# Mutating an antibody Fv against small nuclear ribonucleoprotein G

The target is small nuclear ribonucleoprotein G: MSKAGAPDLKKYLDRQVFVQLNGSRKVYGVLRGYDIFLNIVLEDSIEEKVDGEKVKIGSVAIRGNSVIMIETLDKMT

The starting Fv, numbered sequentially along each chain: VH: QITLKESGPTLVKPTQTLTLTCTFSGFSLNNKHIKFSWIRQPPGKALEWLASIYAVDLKSYNPSLKSRLTVTKDTSKNQVVLTMTNMDPVDTATYYCARSYRSGMGYWGQGTLVTVSS VL: DIQMTQSPSSLSTSVGDRVTITCRASQDIDDDLAWYQQKPGKAPKLLIYDADKLYSGVASRFSGSGSGTDFTFTISSLQPEDVATYFCQQNYGSYPTFGQGTKLEIK

Computed backbone of the complex, before any changes:
Amino acid sequence: MSKAGAPDLKKYLDRQVFVQLNGSRKVYGVLRGYDIFLNIVLEDSIEEKVDGEKVKIGSVAIRGNSVIMIETLDKMT
Amino acid sequence: QITLKESGPTLVKPTQTLTLTCTFSGFSLNNKHIKFSWIRQPPGKALEWLASIYAVDLKSYNPSLKSRLTVTKDTSKNQVVLTMTNMDPVDTATYYCARSYRSGMGYWGQGTLVTVSS
Amino acid sequence: DIQMTQSPSSLSTSVGDRVTITCRASQDIDDDLAWYQQKPGKAPKLLIYDADKLYSGVASRFSGSGSGTDFTFTISSLQPEDVATYFCQQNYGSYPTFGQGTKLEIK
């Protein structure tokens, strides 16, 4: 995701999302909170490691400066 | 051709645990947006969503039933499995496995009637 | 959770008539709504997704409209094979919920 402007995360609240982070890290979870700096709170989260391993990480707060992209999991196909 | 098929017992006694298997074919789990759902329909009543699982193993459960439900998948066997504990006669229903498409569910199994009776 | 209320609960009309069924959501669900047809002993069949988009292989006499809280499903010219129960379903909230259904019959 380009950082050209803050996305409107209100539509993603309480939805299952995919979050691409810096360093090729990937997190899936339910969006429970956010702020205008894209600091976000996810629940029931799973981290996908670079080797494809998926690890349950529970509730997490992610600093906005680490977020490259957010999308809903329900959007495709 | 994409297909889904439910299998498992058709008769369960009260307090027993129900295990249902959804076997799918015609696609692979290489897309993070693939989502399976278990839905039930008591005779003559509305559909009720039970649980969902994504290809990436993110799971969700009906909050009124969450303590009784577990959903898992086995990618090597093309299976999604629902376990529901402490069955009661009110749980008698046709149980469906479905795959999501946009706002809806585009593919459904034929359903399996599970009767809970002494 | 988000409640879906359908109207009417049953409908009897003639071949060739225009059929209209409505679904009301208890809160704004944008266009995250689907319509299904279900015949006795069969699984539901998806007809309309995203409120107004026709699913692949579905006859063009079926259509949907609406956004927000009020949604309409229409059969432009009822055919004998359209005798079924029709359900709406929302996908906006934390989990999907379904309308109670509208039973459609031919006079």

Every structure and effect on binding described here is a computed prediction, with nothing measured.

## Heavy K35A/Y54L/S100I/Y101H

The mutant with heavy K35A/Y54L/S100I/Y101H is predicted to bind far less avidly than the reference, meaning the best design so far, here the starting Fv. The mutations remove two partners of target D74: the salt bridge from heavy K35 and the hydrogen bond from heavy Y54, whose ring also lies against target Q16 and L73. Heavy S100 and Y101 have no consistent contact to lose. The mutant cannot be placed reliably, and no single mutation can be blamed.

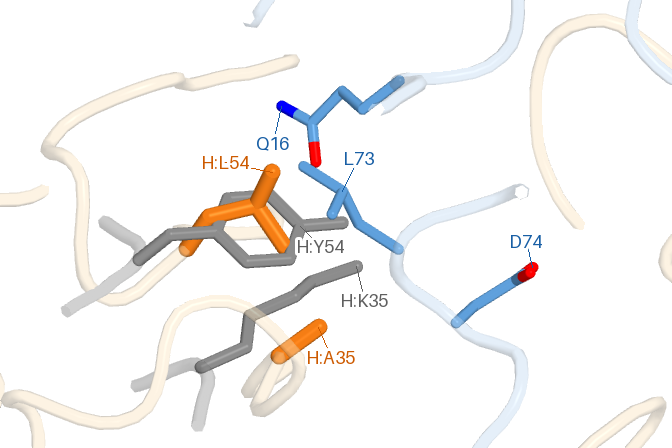
Heavy K35A/Y54L beside target Q16, L73 and D74, with old side chains gray, new ones orange and target residues blue. Dashes in these pictures mark polar contacts in a single prediction; some don't hold up in repeat predictions, and the text doesn't count them.

## Heavy K32F/Y54L/S100L

With heavy K32F/Y54L/S100L, predicted binding comes out far weaker than for the reference. Heavy K32 normally rests on target F18, Y28 and L73 while pairing with target E71. Phenylalanine cannot supply that charge, and the heavy Y54 ring disappears too. No convincing binding mode remains.

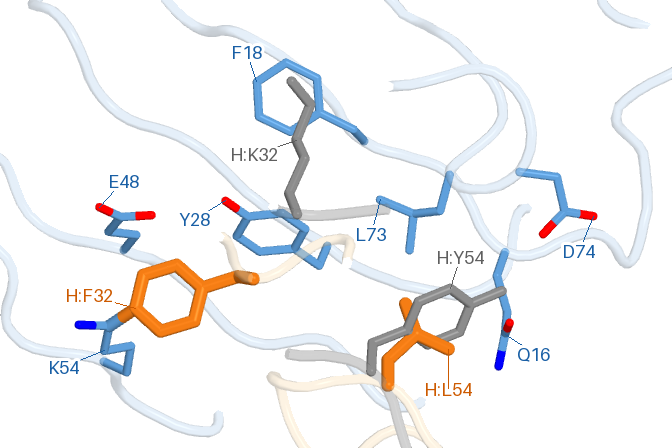
Heavy K32F/Y54L among target Q16, F18, Y28, L73 and D74.

## Heavy R102N

Heavy R102N is worth a look, because it improves predicted binding. In CDR-H3, the arginine only brushes target D74 through T77, whereas asparagine hydrogen-bonds to the backbone of target M76. A short, neutral amide probably suits this stretch better than a long, flexible cation near target K75. This mutant becomes the reference.

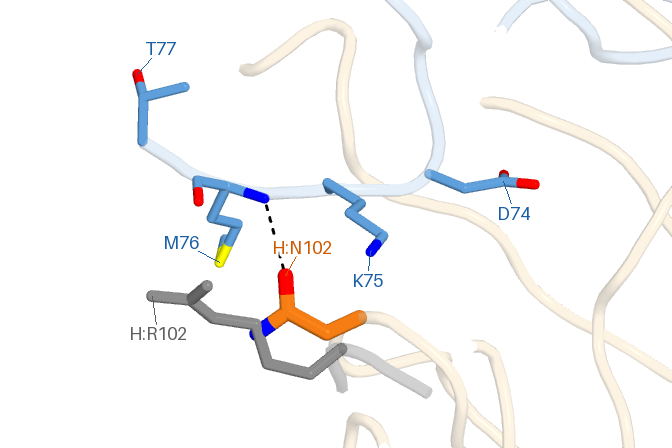
Heavy R102N beside target D74, K75, M76 and T77.

## Heavy Y54D and light D31N/D50H

Engineered into the reference, heavy Y54D and light D31N/D50H greatly loosen modelled binding. Light D31 and D50 both form salt bridges with target K75 in the reference, and both lose their negative charge. Heavy Y54D swaps a ring that hydrogen-bonds to target Q16 and D74 for an acid that may repel the latter. With no dependable pose, these explanations remain tentative.

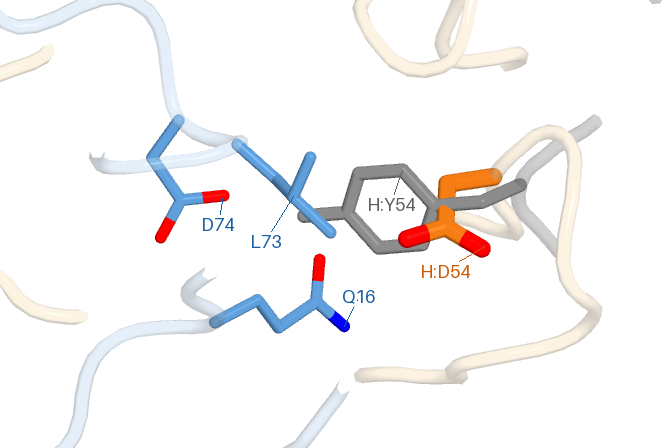
Heavy Y54D with target Q16, L73 and D74.

## Heavy S103T

The binder with heavy S103T is expected to bind about as avidly as the reference. Neither serine nor threonine at this CDR-H3 position makes a lasting target contact, so the extra methyl group seems to matter little. The reference stays unchanged.

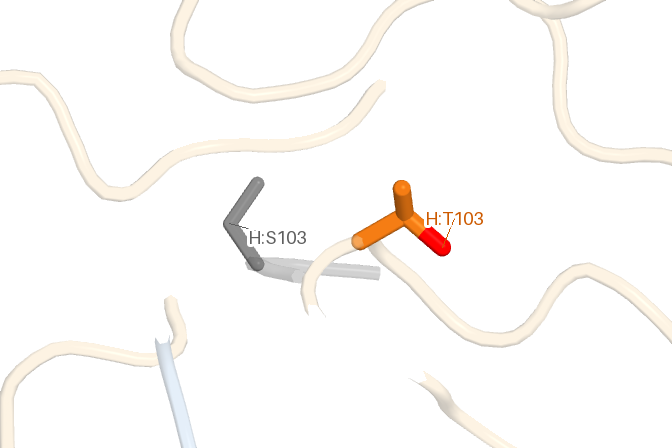
Heavy S103T, with the old binder laid onto the new pose and no target residue close enough to draw.

## Heavy Y54F and light N91S/Y95T

With heavy Y54F and light N91S/Y95T, computed binding comes out stronger than for the reference. Heavy F54, in CDR-H2, gives up tyrosine's hydrogen bonds but sits against target Q16, L73 and D74, suggesting that the hydroxyl is dispensable. In CDR-L3, light N91S loses a backbone hydrogen bond to target R15, while light position 95 has no regular contact before or after.

Elsewhere, heavy V56 and L58 reach target L73, and light Y92 hydrogen-bonds to the backbone of target L13. Losses include the salt bridge from heavy K35 to target D74. The three mutations share the credit and enter the reference together.

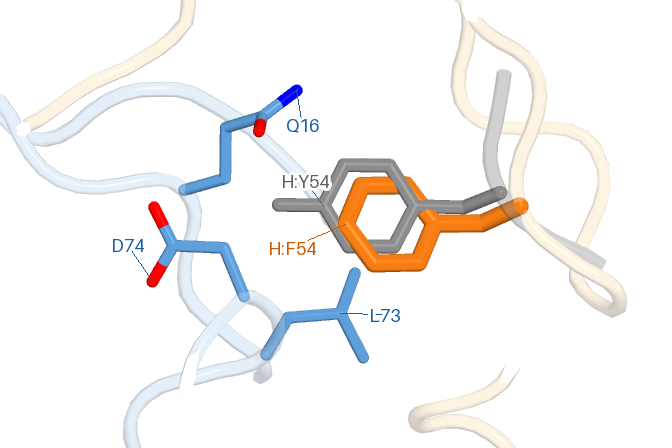
Heavy Y54F with target Q16, L73 and D74.

## Heavy F54P

Heavy F54P deserves attention, because it impairs predicted binding. Proline still touches target L73 but no longer covers Q16 or D74, and heavy V56 and L58 lose their contact with target L73. Heavy K35 regains its salt bridge, which apparently cannot make up for the missing aromatic surface.

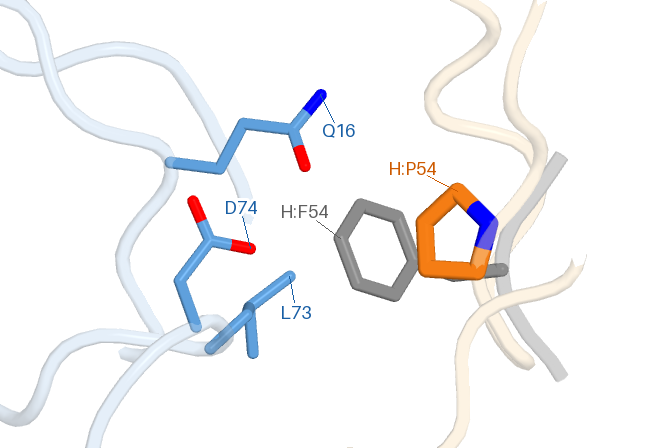
Heavy F54P with target Q16, L73 and D74.

## Heavy H33K/K35N and light Y92E

Built into the reference, heavy H33K/K35N and light Y92E sharply loosen predicted binding. Heavy H33, in CDR-H1, hydrogen-bonds to target E71 and the L73 backbone while nestling against L73 and M76, an arrangement that flexible lysine may not reproduce. Light Y92E removes a ring from target R15, whereas heavy K35 has only glancing contacts in this reference. The mutant's placement is too uncertain to show which loss matters most.

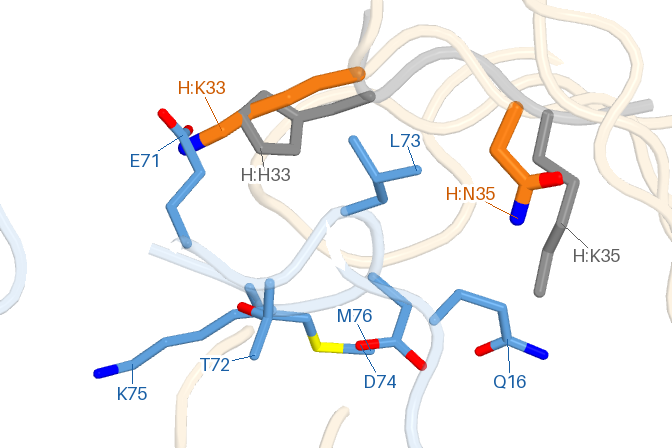
Heavy H33K/K35N beside target Q16 and E71 through M76.

## Heavy F54I

The binder with heavy F54I is predicted to bind far less avidly than the reference. Isoleucine keeps contact with target Q16 and L73 but loses D74. Heavy H33, V56 and L58 also stop packing against target L73, although heavy K35 recovers its salt bridge. Hydrophobicity alone seems insufficient here, and a flat ring may help seat the neighbouring residues. The contacts do not fully explain why isoleucine fares worse than proline.

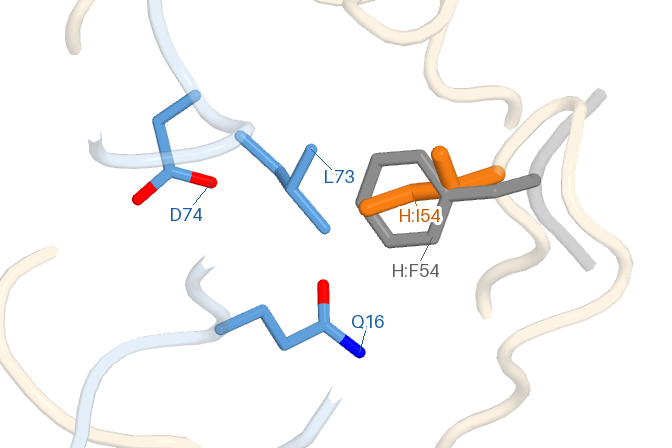
Heavy F54I with target Q16, L73 and D74.

## Heavy K32W/H33L/N102H

With heavy K32W/H33L/N102H, modelled binding comes out much weaker than for the reference. Tryptophan cannot replace the salt bridge from heavy K32 to target E71, nor leucine the hydrogen bonds of heavy H33. Heavy N102 only grazes target D74 in this reference. Leaving target E71 without these partners is a plausible cause, though no trustworthy pose is available to check.

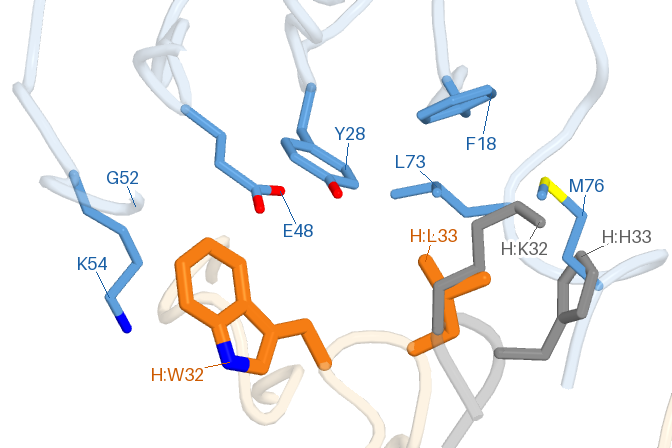
Heavy K32W/H33L among target F18, Y28, L73 and M76.

## Light P96S

Light P96S is worth noting, because it hardly moves predicted binding. Neither residue at this CDR-L3 position engages the target consistently. Heavy V56 and L58 slip off target L73, and heavy Y101 off target M76, so those particular contacts appear dispensable. The mutation is not carried forward.

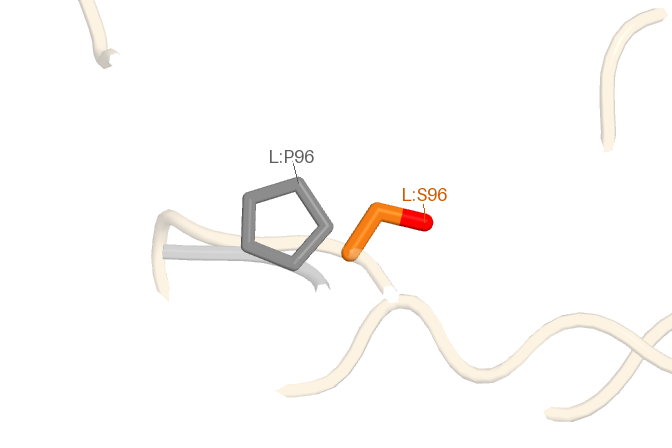
Light P96S, with no target residue close enough to draw.

## Heavy V56T/L58R/S60G and light D50K

Introduced into the reference, heavy V56T/L58R/S60G and light D50K greatly loosen computed binding. In the reference, heavy V56 and L58 cover a largely nonpolar patch including target Y28, G29, I46 and L73, which probably suits threonine and charged arginine poorly. Heavy S60 and light D50 only skim the target, but light D50K could bring a like charge near target K75. The mutant has no well-defined pose, and the causes cannot be separated.

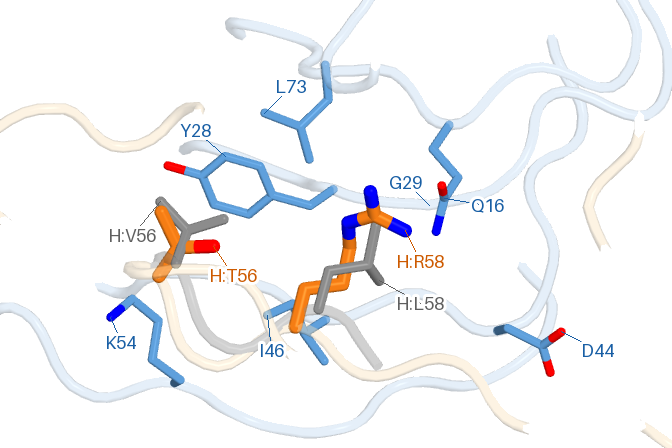
Heavy V56T/L58R, laid onto the earlier design's pose, near target Q16, Y28, G29, I46 and L73.

## Heavy K32M/H33Y/V56Q

The binder with heavy K32M/H33Y/V56Q is expected to bind far less avidly than the reference. Methionine lacks the charge that pairs heavy K32 with target E71, and tyrosine is probably too long to copy the hydrogen bonds of heavy H33. Glutamine adds polarity where heavy V56 meets target Y28 and L73. Any of these could contribute, and no reliable complex emerges.

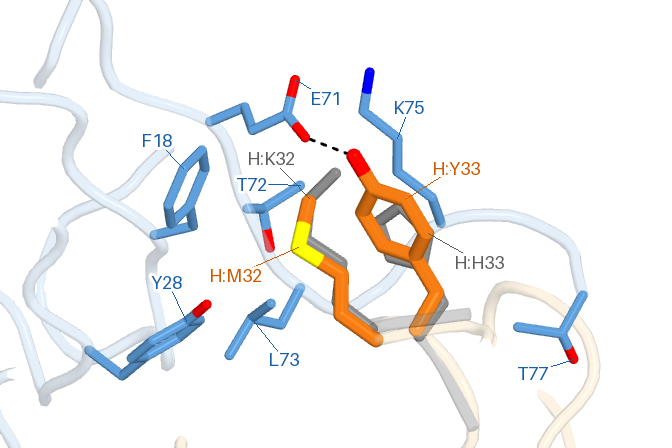
Heavy K32M/H33Y among target F18, Y28, E71 and L73.

## Heavy S103T/G104P and light K53N/S94T

With heavy S103T/G104P and light K53N/S94T, predicted binding comes out stronger than for the reference. Light T94 keeps serine's contact with target Q16 and adds V30, plausibly through its methyl group. Heavy T103 only brushes target D74, as serine does, while heavy P104 and light N53 make no persistent contact.

Heavy N102 now rests on target M76 and hydrogen-bonds to its backbone, perhaps because proline stiffens CDR-H3, and heavy K35 pairs with target D74 again. Heavy V56 and L58 leave target L73, and light Y92 loses its bond to target L13. Heavy S103T was neutral alone in an earlier reference, and no mutant isolates the other three. All four are carried forward.

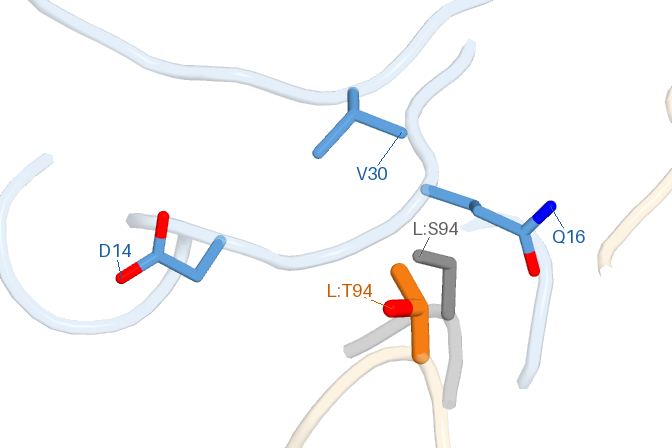
Light S94T with target D14, Q16 and V30.

## Heavy K32P/N102R and light L33V

Heavy K32P/N102R with light L33V merits a look, because it impairs modelled binding. Heavy P32 retains only target Y28, losing F18, L73 and the E71 salt bridge. Heavy R102 picks up target E71 and stays on M76, but this apparently does not compensate. Light position 33 has no regular target contact either way. Elsewhere, light D50 loses its salt bridge to target K75, and heavy K59 approaches the like-charged target K56. The reference is retained.

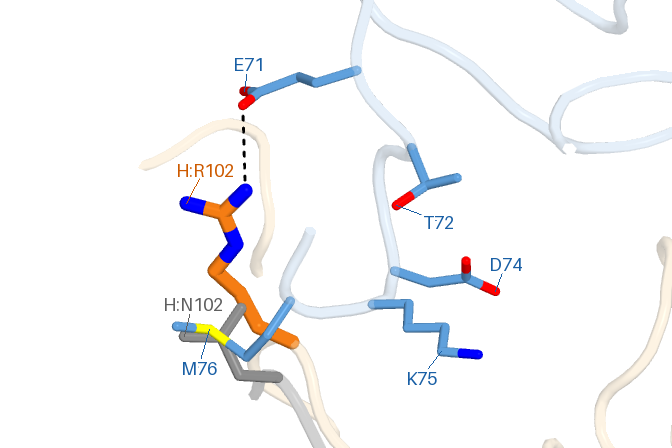
Heavy N102R with target E71, T72, D74, K75 and M76.

## The final design and what the target favors

The best design carries heavy Y54F/R102N/S103T/G104P and light K53N/N91S/S94T/Y95T. It is predicted to bind far more strongly than the starting Fv, with a confidently modelled interface.

Its sequence: VH: QITLKESGPTLVKPTQTLTLTCTFSGFSLNNKHIKFSWIRQPPGKALEWLASIFAVDLKSYNPSLKSRLTVTKDTSKNQVVLTMTNMDPVDTATYYCARSYNTPMGYWGQGTLVTVSS VL: DIQMTQSPSSLSTSVGDRVTITCRASQDIDDDLAWYQQKPGKAPKLLIYDADNLYSGVASRFSGSGSGTDFTFTISSLQPEDVATYFCQQSYGTTPTFGQGTKLEIK

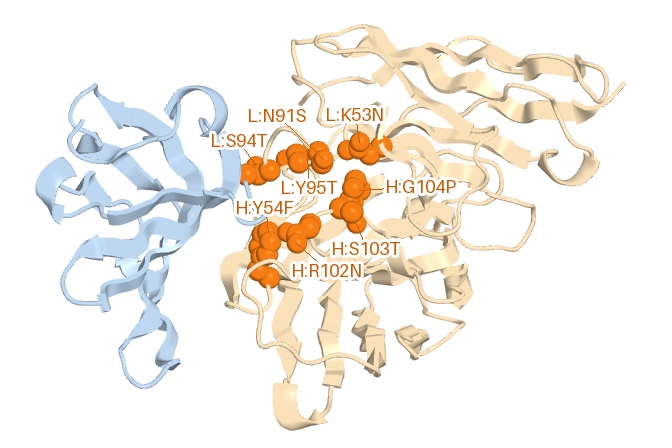
The whole final complex, with the target pale blue, the binder pale orange and side chains that differ from the start as orange spheres.

The predictions favor a binder that grips target E71 through M76. In CDR-H1, that means a long cation at heavy 32 and a hydrogen-bonding histidine at heavy 33, both meeting target E71 and L73. Heavy K35 pairs with target D74, although one improved mutant does without that bridge. CDR-H2 does best with an aromatic ring at heavy 54, over target Q16 and L73, and nonpolar side chains at heavy 56 and 58 around target Y28 and I46. At heavy 102, a short amide suits the backbone of target M76.

On the light chain, the favored design offers acids at 32 and 50 to target K75, with light D32 also pairing with target R15. Light Y92 lies against target R15, and light T94 against target Q16 and V30.

The predictions argue most directly against proline or isoleucine at heavy 54. They also disfavor replacing heavy K32 or H33, making heavy 56 and 58 polar, and removing the light-chain acids near target K75, though those warnings rest on mutants with several changes at once.